User: The target is a bacterial PAP2 family phosphatase: MICLGMMVKNADAKSVVETSGDISQLIIPLSVYASTFIFDDDEGKTEFYESFFLNLGVTYGLKLSVDKTRPDGGSQSFPSGHTSVSFQGATFMYLRYGWKPAIPFYLGAAYVGWSRVDSKRHDTTDVLAGAAIGIASSYLFTKPFKGVTVTPLIKDDAIGLNFSVKW
The starting nanobody, numbered sequentially rather than by an antibody scheme, is: QVQLQESGGGLVEAGGSLRLSCLGSGLTSSFFIYGWFRQAPGKEREFVASIIVFADFTNYADSVKGRFTISRDNAKNTVYLQMSSLKPEDTAVYYCAGVTFGGNLVWGQGTQVTVSS

This is the structural model for those sequences.
Amino acid sequence: MICLGMMVKNADAKSVVETSGDISQLIIPLSVYASTFIFDDDEGKTEFYESFFLNLGVTYGLKLSVDKTRPDGGSQSFPSGHTSVSFQGATFMYLRYGWKPAIPFYLGAAYVGWSRVDSKRHDTTDVLAGAAIGIASSYLFTKPFKGVTVTPLIKDDAIGLNFSVKW
Amino acid sequence: QVQLQESGGGLVEAGGSLRLSCLGSGLTSSFFIYGWFRQAPGKEREFVASIIVFADFTNYADSVKGRFTISRDNAKNTVYLQMSSLKPEDTAVYYCAGVTFGGNLVWGQGTQVTVSS
Repeated sequence: MICLGMMVKNADAKSVVETSGDISQLIIPLSVYASTFIFDDDEGKTEFYESFFLNLGVTYGLKLSVDKTRPDGGSQSFPSGHTSVSFQGATFMYLRYGWKPAIPFYLGAAYVGWSRVDSKRHDTTDVLAGAAIGIASSYLFTKPFKGVTVTPLIKDDAIGLNFSVKW
Repeated sequence: QVQLQESGGGLVEAGGSLRLSCLGSGLTSSFFIYGWFRQAPGKEREFVASIIVFADFTNYADSVKGRFTISRDNAKNTVYLQMSSLKPEDTAVYYCAGVTFGGNLVWGQGTQVTVSS
């Protein structure tokens, strides 16, 4: 029997950190998109789809155009794809459904970004650029879910109203 | 492996009430959103209600607003659908669904609700 843990100890193949980052960057968009189905949020499905694929297009267009060398010697370092999809998902959750449900996804996205630097797959610049692209992509297409007042705290000082429309 | 199991279905007269339960098992703390769906014979499955665990944020189909209430008991890892003012049109198999932070979309087996006139 060959287990991943034993091979990782001896060969420095994928570390636990790199593998968990790889899994997390798939889990975040899957969980976020699945939320739109459970909430019967047809507009949200479209907004997520558009922002997700815009993010991929921009991220991979830059990877091919810039073709930066990775810390581990590989190619297409800038910007980080793991980080961009993770932050796109977390930001969609924030913009569509509010800050509280977004907290775990932002923590996951930050972990994904860190896992790329720790694994020598990207440097900090790649990760920060990926995060920015993911965040911007979601802002371009995502509106608050109907009946939910989700505004930046500084923009809508009506937070003194302390009402939430739950629908 | 995580699982959802519905209970509380049955036969009820029009105007009556019934409470459905959805019990999560396995790593149930990993569910962050739950929903109820229903499927009447010859019809497509339709959304009924949903709840986001961490935000106490709920959504309801227009056809059930004011009559159905979704709620959650954190201590028991259970989601409820309280149905009142039931109509024959509410007759369906009711399914619980949930999404985990692990990216899994999980469905229950369904429970039959029959509303007689």

Expert: All structures and binding changes here are computed by a structure prediction model, not measured.

User: Is binding to the target diminished in the D56G mutant?

Expert: Yes, predicted binding is diminished. D56, in the binder's CDR2, has no consistent contact with the target, yet with glycine the model cannot place the binder reliably. Contacts don't explain this, though glycine may make the loop too flexible.

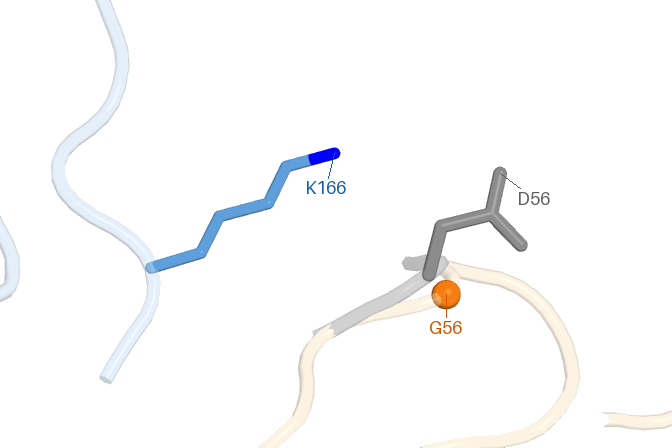
D56G laid onto the baseline pose near target K166, with the old side chain gray, the new one orange and target residues blue. Dashes in these pictures mark polar contacts in a single prediction; a bond that most other predictions lack is treated as absent in the text.

User: Explain what A55S does to binding.

Expert: It greatly enhances predicted binding, and this mutant becomes the baseline. The CDR2 alanine only grazes target K100 and P101, and the serine only grazes target Y97. Such light contacts don't account for the gain, although a small polar residue may suit the loop's shape.

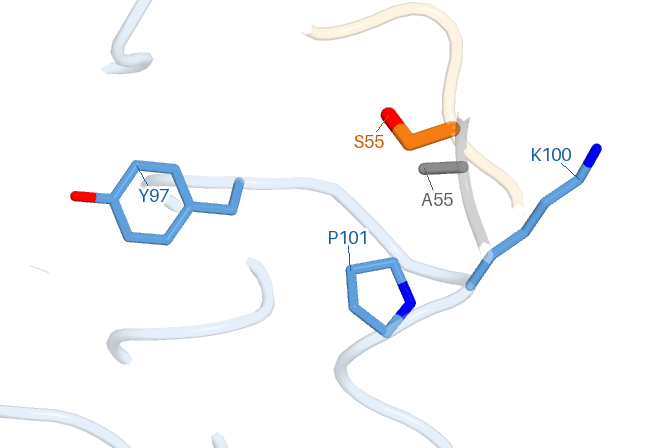
A55S beside target Y97, K100 and P101.

User: Is I33N an improvement over the baseline?

Expert: No, it's a predicted step backward. I33, in CDR1, rests against target S35, I38 and F39. Asparagine hydrogen-bonds to S35 and keeps I38 but loses F39. The pose shifts, bringing binder S50 against target I38 and taking binder F54 off target K100. The new bond apparently doesn't compensate for the rearrangement.

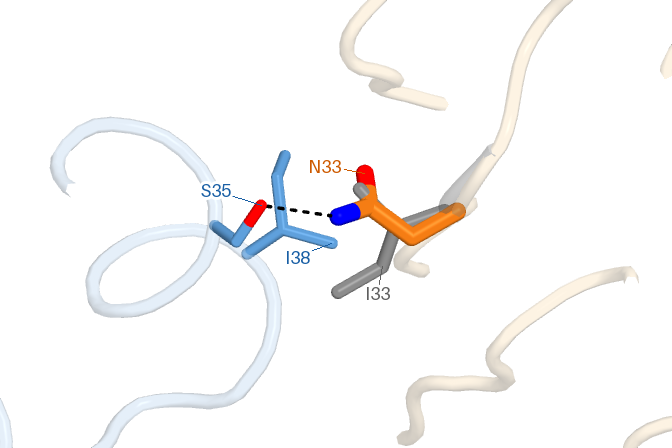
I33N with target S35 and I38, the old binder laid onto the new pose.

User: Assess whether S55V damages binding.

Expert: It does; predicted binding suffers badly. The serine brushes target Y97, while valine leaves no dependable model of the complex. Since alanine and serine both fit here, a branched side chain may be too bulky for this part of CDR2.

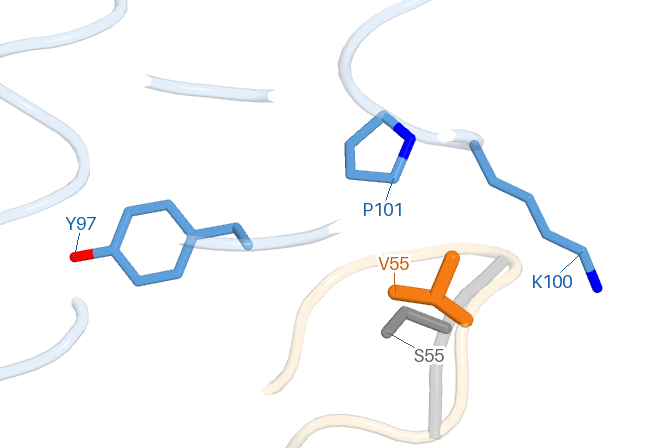
S55V laid onto the baseline pose near target Y97, K100 and P101.

User: Describe the change in predicted affinity from T100N.

Expert: Predicted affinity falls. Both threonine and asparagine at this CDR3 position make only faint contact with target S31. Elsewhere, binder F54 gains target P104 and binder F57 gains target G147 and V148, but binder F32 loses target S35. These mixed changes offer no clear explanation.

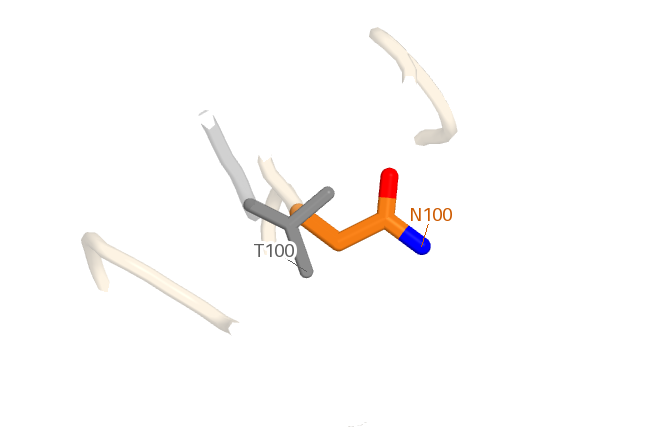
T100N, with no target residue close enough to be drawn.

User: What is your verdict on N59L: a help, a hindrance, or neither?

Expert: A major hindrance, by prediction. N59, in CDR2, hydrogen-bonds to the backbone of target F39 and lies against both F39 and F145. With leucine, the binder's placement becomes uncertain. Leucine is similar in size but its side chain cannot hydrogen-bond, which suggests that the amide is an anchor.

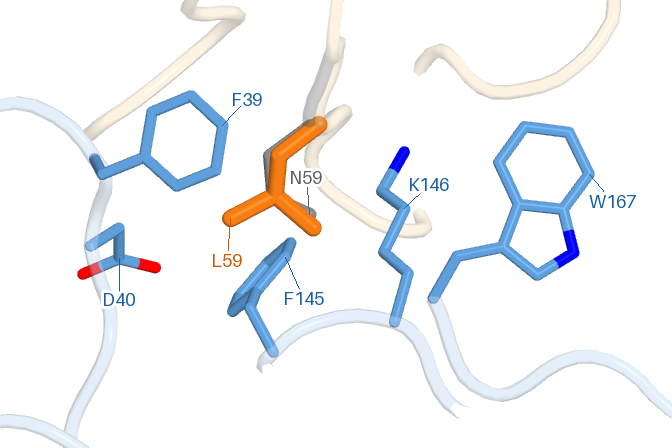
N59L laid onto the baseline pose near target F39, D40, F145 and K146.

User: Is binding diminished when F32L and G103E are combined?

Expert: Yes, sharply diminished in the prediction. F32, in CDR1, nestles among target S31, S35, M93 and F105, and G103, in CDR3, makes a backbone hydrogen bond to target S31. The mutant has no convincing docked arrangement. Leucine may underfill the ring's space, or glutamate may add unwelcome bulk and charge; their effects can't be separated.

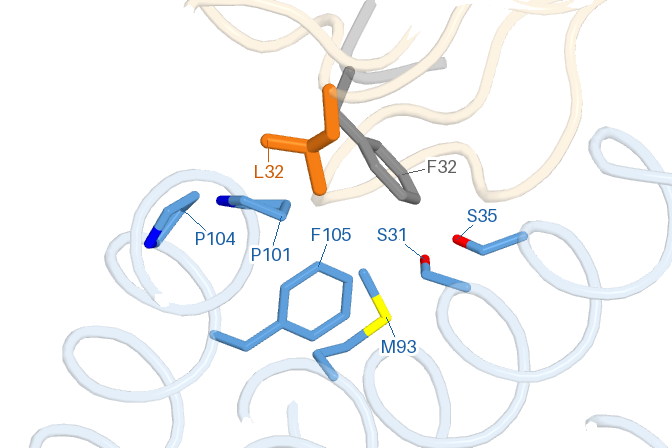
The F32L substitution among target S31, S35, M93 and F105.

User: Explain what S50T with F101Y does to binding.

Expert: The pair severely impairs predicted binding. S50, in CDR2, sits against target F39, and F101, in CDR3, covers target P104 and F105. The model finds no trustworthy fit for the mutant. Threonine's extra methyl could crowd F39, or tyrosine's hydroxyl could sit poorly on a nonpolar patch, but neither is tested alone.

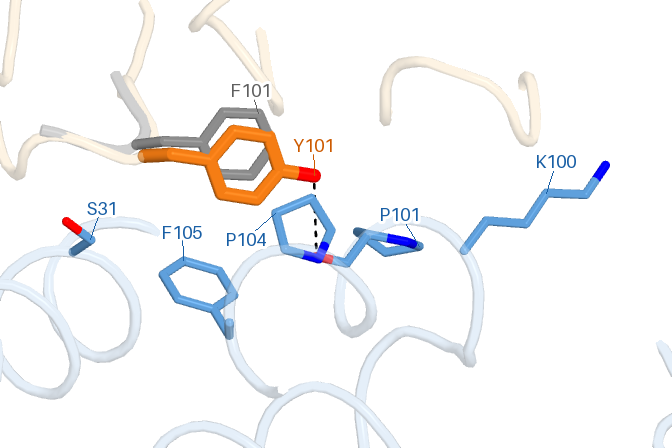
The F101Y substitution near target P101, P104 and F105.

User: Does I52V improve on the baseline?

Expert: No, it's a large step backward in predicted binding. I52, in CDR2, bridges target F39, Y97 and P101, and with valine the binder has no well-defined position. Valine is only one carbon smaller, so this hydrophobic site probably needs to be filled precisely.

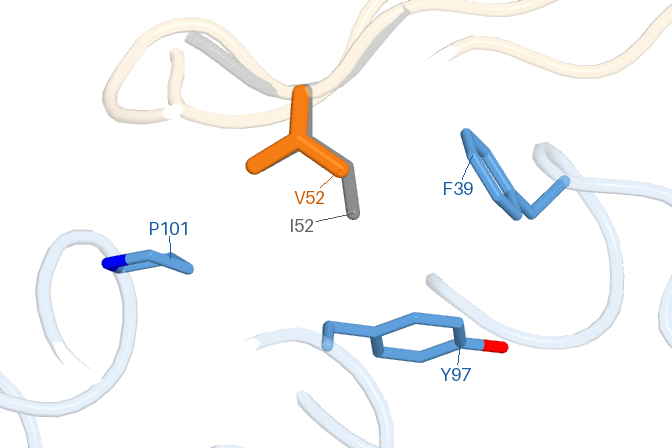
I52V laid onto the baseline pose near target F39, Y97 and P101.

User: Assess whether I33Y plus N59F damages binding.

Expert: It does; modelled binding suffers heavily. The baseline has I33 against target S35, I38 and F39, and N59 bonded to the backbone of target F39. The mutant cannot be docked with confidence. Two rings may crowd the interface, and phenylalanine, like leucine earlier, removes the amide at 59. Either substitution could be responsible.

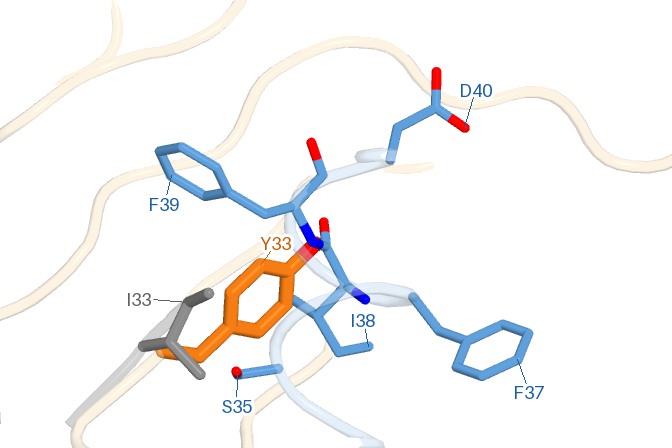
The I33Y substitution laid onto the baseline pose near target S35, I38 and F39.

User: How does predicted affinity change with G103Y?

Expert: Predicted affinity falls steeply. The backbone hydrogen bond from binder position 103 to target S31 survives, and binder L105 gains contact with target F37. However, binder F32 loses target S31, S35 and M93. The added ring seems to dislodge F32, which would make glycine valuable for the room it leaves.

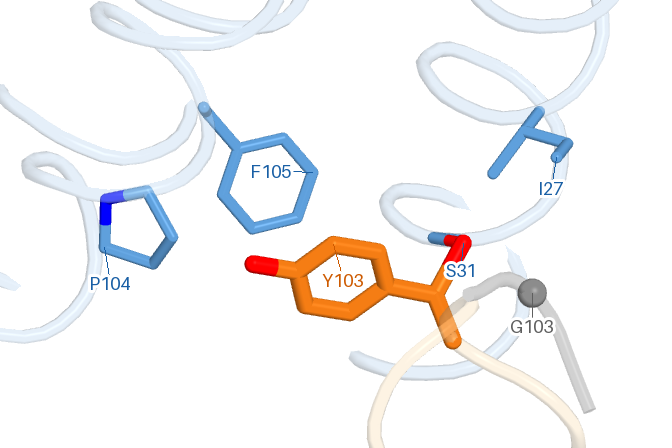
G103Y beside target I27, S31, P104 and F105.

User: Is I33A a help, a hindrance, or neither?

Expert: Neither, really; predicted binding is about the same, and the baseline stays. Alanine gives up target S35 and only skims I38 and F39. Binder S50 gains target I38, binder F54 loses target K100, and binder K65 comes near the like-charged target K146. Isoleucine's bulk appears dispensable, so lost packing at 33 is unlikely to explain the I33N result by itself.

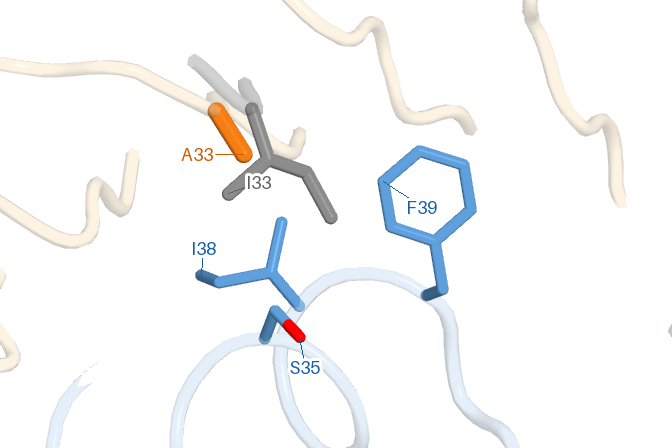
I33A beside target S35, I38 and F39.

User: Is binding diminished in the I33M, I52L mutant?

Expert: Yes, predicted binding is greatly diminished. Methionine keeps target S35, I38 and F39, but leucine at 52 retains only F39, losing Y97 and P101. Binder F57 trades target Y97 for V148, and binder V99 loses target S31. Together with I52V, this hints that isoleucine's shape matters at 52, though methionine may contribute.

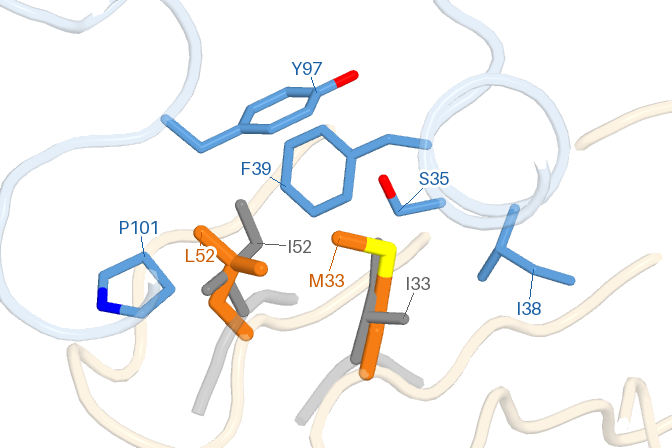
I33M and I52L with target S35, I38, F39, Y97 and P101.

User: Explain what F54T together with F101L does to binding.

Expert: The pair enhances predicted binding and is carried forward into the baseline. Threonine in CDR2 keeps the contact with target K100, and leucine in CDR3 still covers target P104 and F105, while binder F57 loses target Y97. Neither site appears to need a ring. The contacts don't explain the gain, and neither substitution can take sole credit.

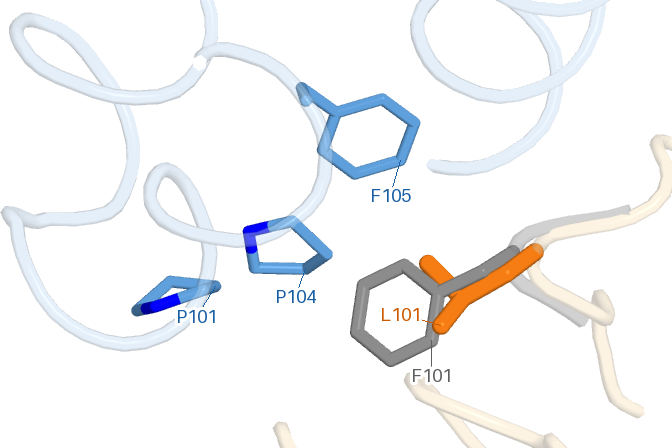
The F101L substitution against target P101, P104 and F105.

User: Is I33F with T100V an improvement over the baseline?

Expert: No, it's predicted to be a big step backward. In this baseline, I33 meets target S35, I38 and F39, and the backbone of T100 hydrogen-bonds to target S31. The mutant yields no reliable complex. Valine could in principle keep a backbone bond, which casts suspicion on the ring at 33, but losing threonine's hydroxyl may also disturb CDR3.

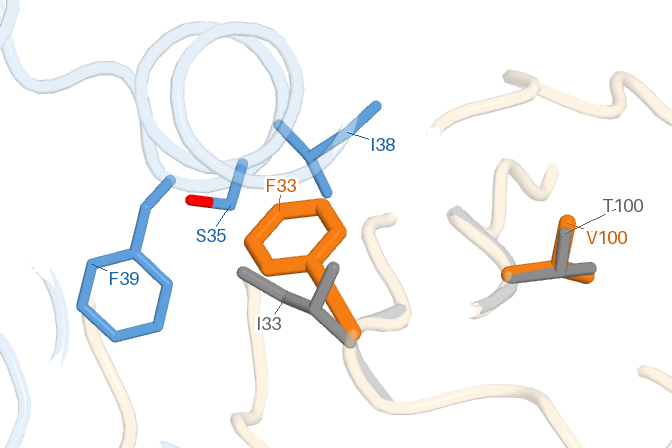
The I33F and T100V mutant laid onto the baseline pose near target S35, I38 and F39.

User: Assess whether Y34M damages binding.

Expert: It doesn't; predicted binding is stable, and the baseline keeps its tyrosine. Both side chains at this CDR1 position only just reach target I38, so the position probably contributes little to the interface.

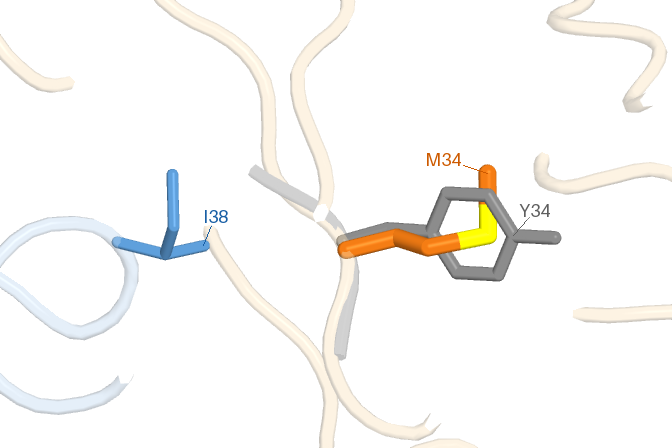
Y34M beside target I38.

User: Describe the change in predicted affinity from I33N with F57L.

Expert: Predicted affinity rises, making this the baseline. N33 keeps target S35 and I38 but gives up F39. In CDR2, L57 retains target F39 and F145 and adds Y97. Binder F47 gains target F39, while binder S50 and S55 form hydrogen bonds to the backbones of target I38 and Y97, respectively. The smaller side chains may let CDR2 settle closer. I33N alone was unfavorable on an earlier baseline, but F57L is never tested alone, so the gain belongs to the pair in this context.

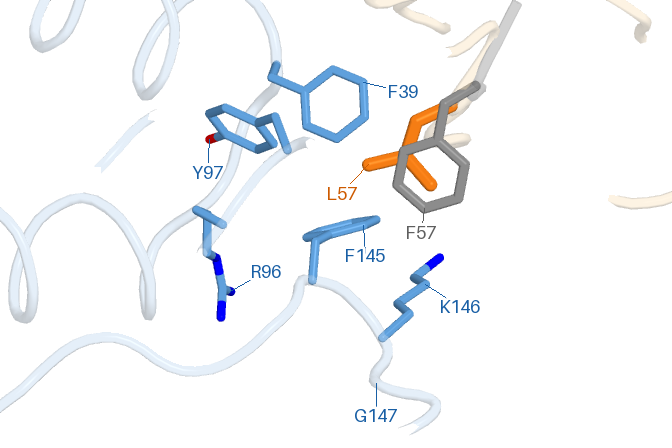
The F57L substitution near target F39, Y97 and F145.

User: Which design is best overall?

Expert: The one carrying I33N, F54T, A55S, F57L and F101L, which has a confidently modelled interface and far better predicted binding than the start: QVQLQESGGGLVEAGGSLRLSCLGSGLTSSFFNYGWFRQAPGKEREFVASIIVTSDLTNYADSVKGRFTISRDNAKNTVYLQMSSLKPEDTAVYYCAGVTLGGNLVWGQGTQVTVSS

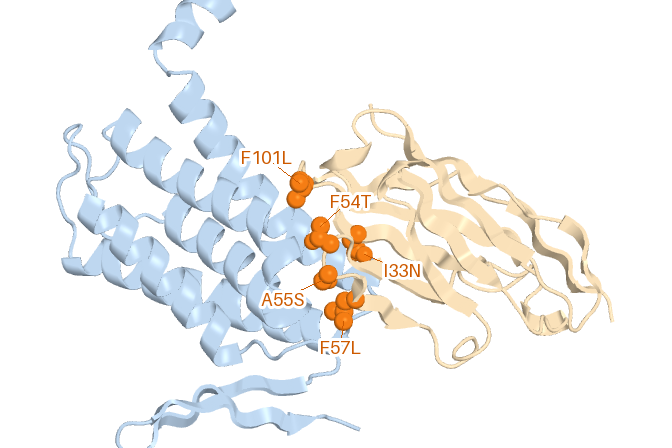
The final complex, with the target pale blue, the binder pale orange and side chains that differ from the start as orange spheres.

User: What does this target want from a binder?

Expert: The predictions favor closely fitted hydrophobic side chains on a largely helical surface, supported by hydrogen bonds to the target's backbone.

Around target F39, Y97, P101 and F145, they favor isoleucine at binder position 52, an amide at 59 and a small serine at 55. Binder N59 bonds to the backbones of target F39 and D40, while binder S50 and S55 bond to those of target I38 and Y97.

Around target S31, they favor keeping binder F32, T100 and G103, with the phenylalanine reaching target M93 and F105 and the other two supplying backbone hydrogen bonds. Binder F37, V99 and L105 cover target I38. Threonine at binder 54 and leucines at 57 and 101 do well in place of phenylalanines, though each is seen only in combination. Binder position 33 tolerates alanine and, in the right context, asparagine.

The predictions disfavor valine at binder 52 or 55, glycine at 56, a hydrophobic replacement at 59, asparagine at 100 and bulk at 103. Rings at 33 also look risky, although they appear only alongside other substitutions.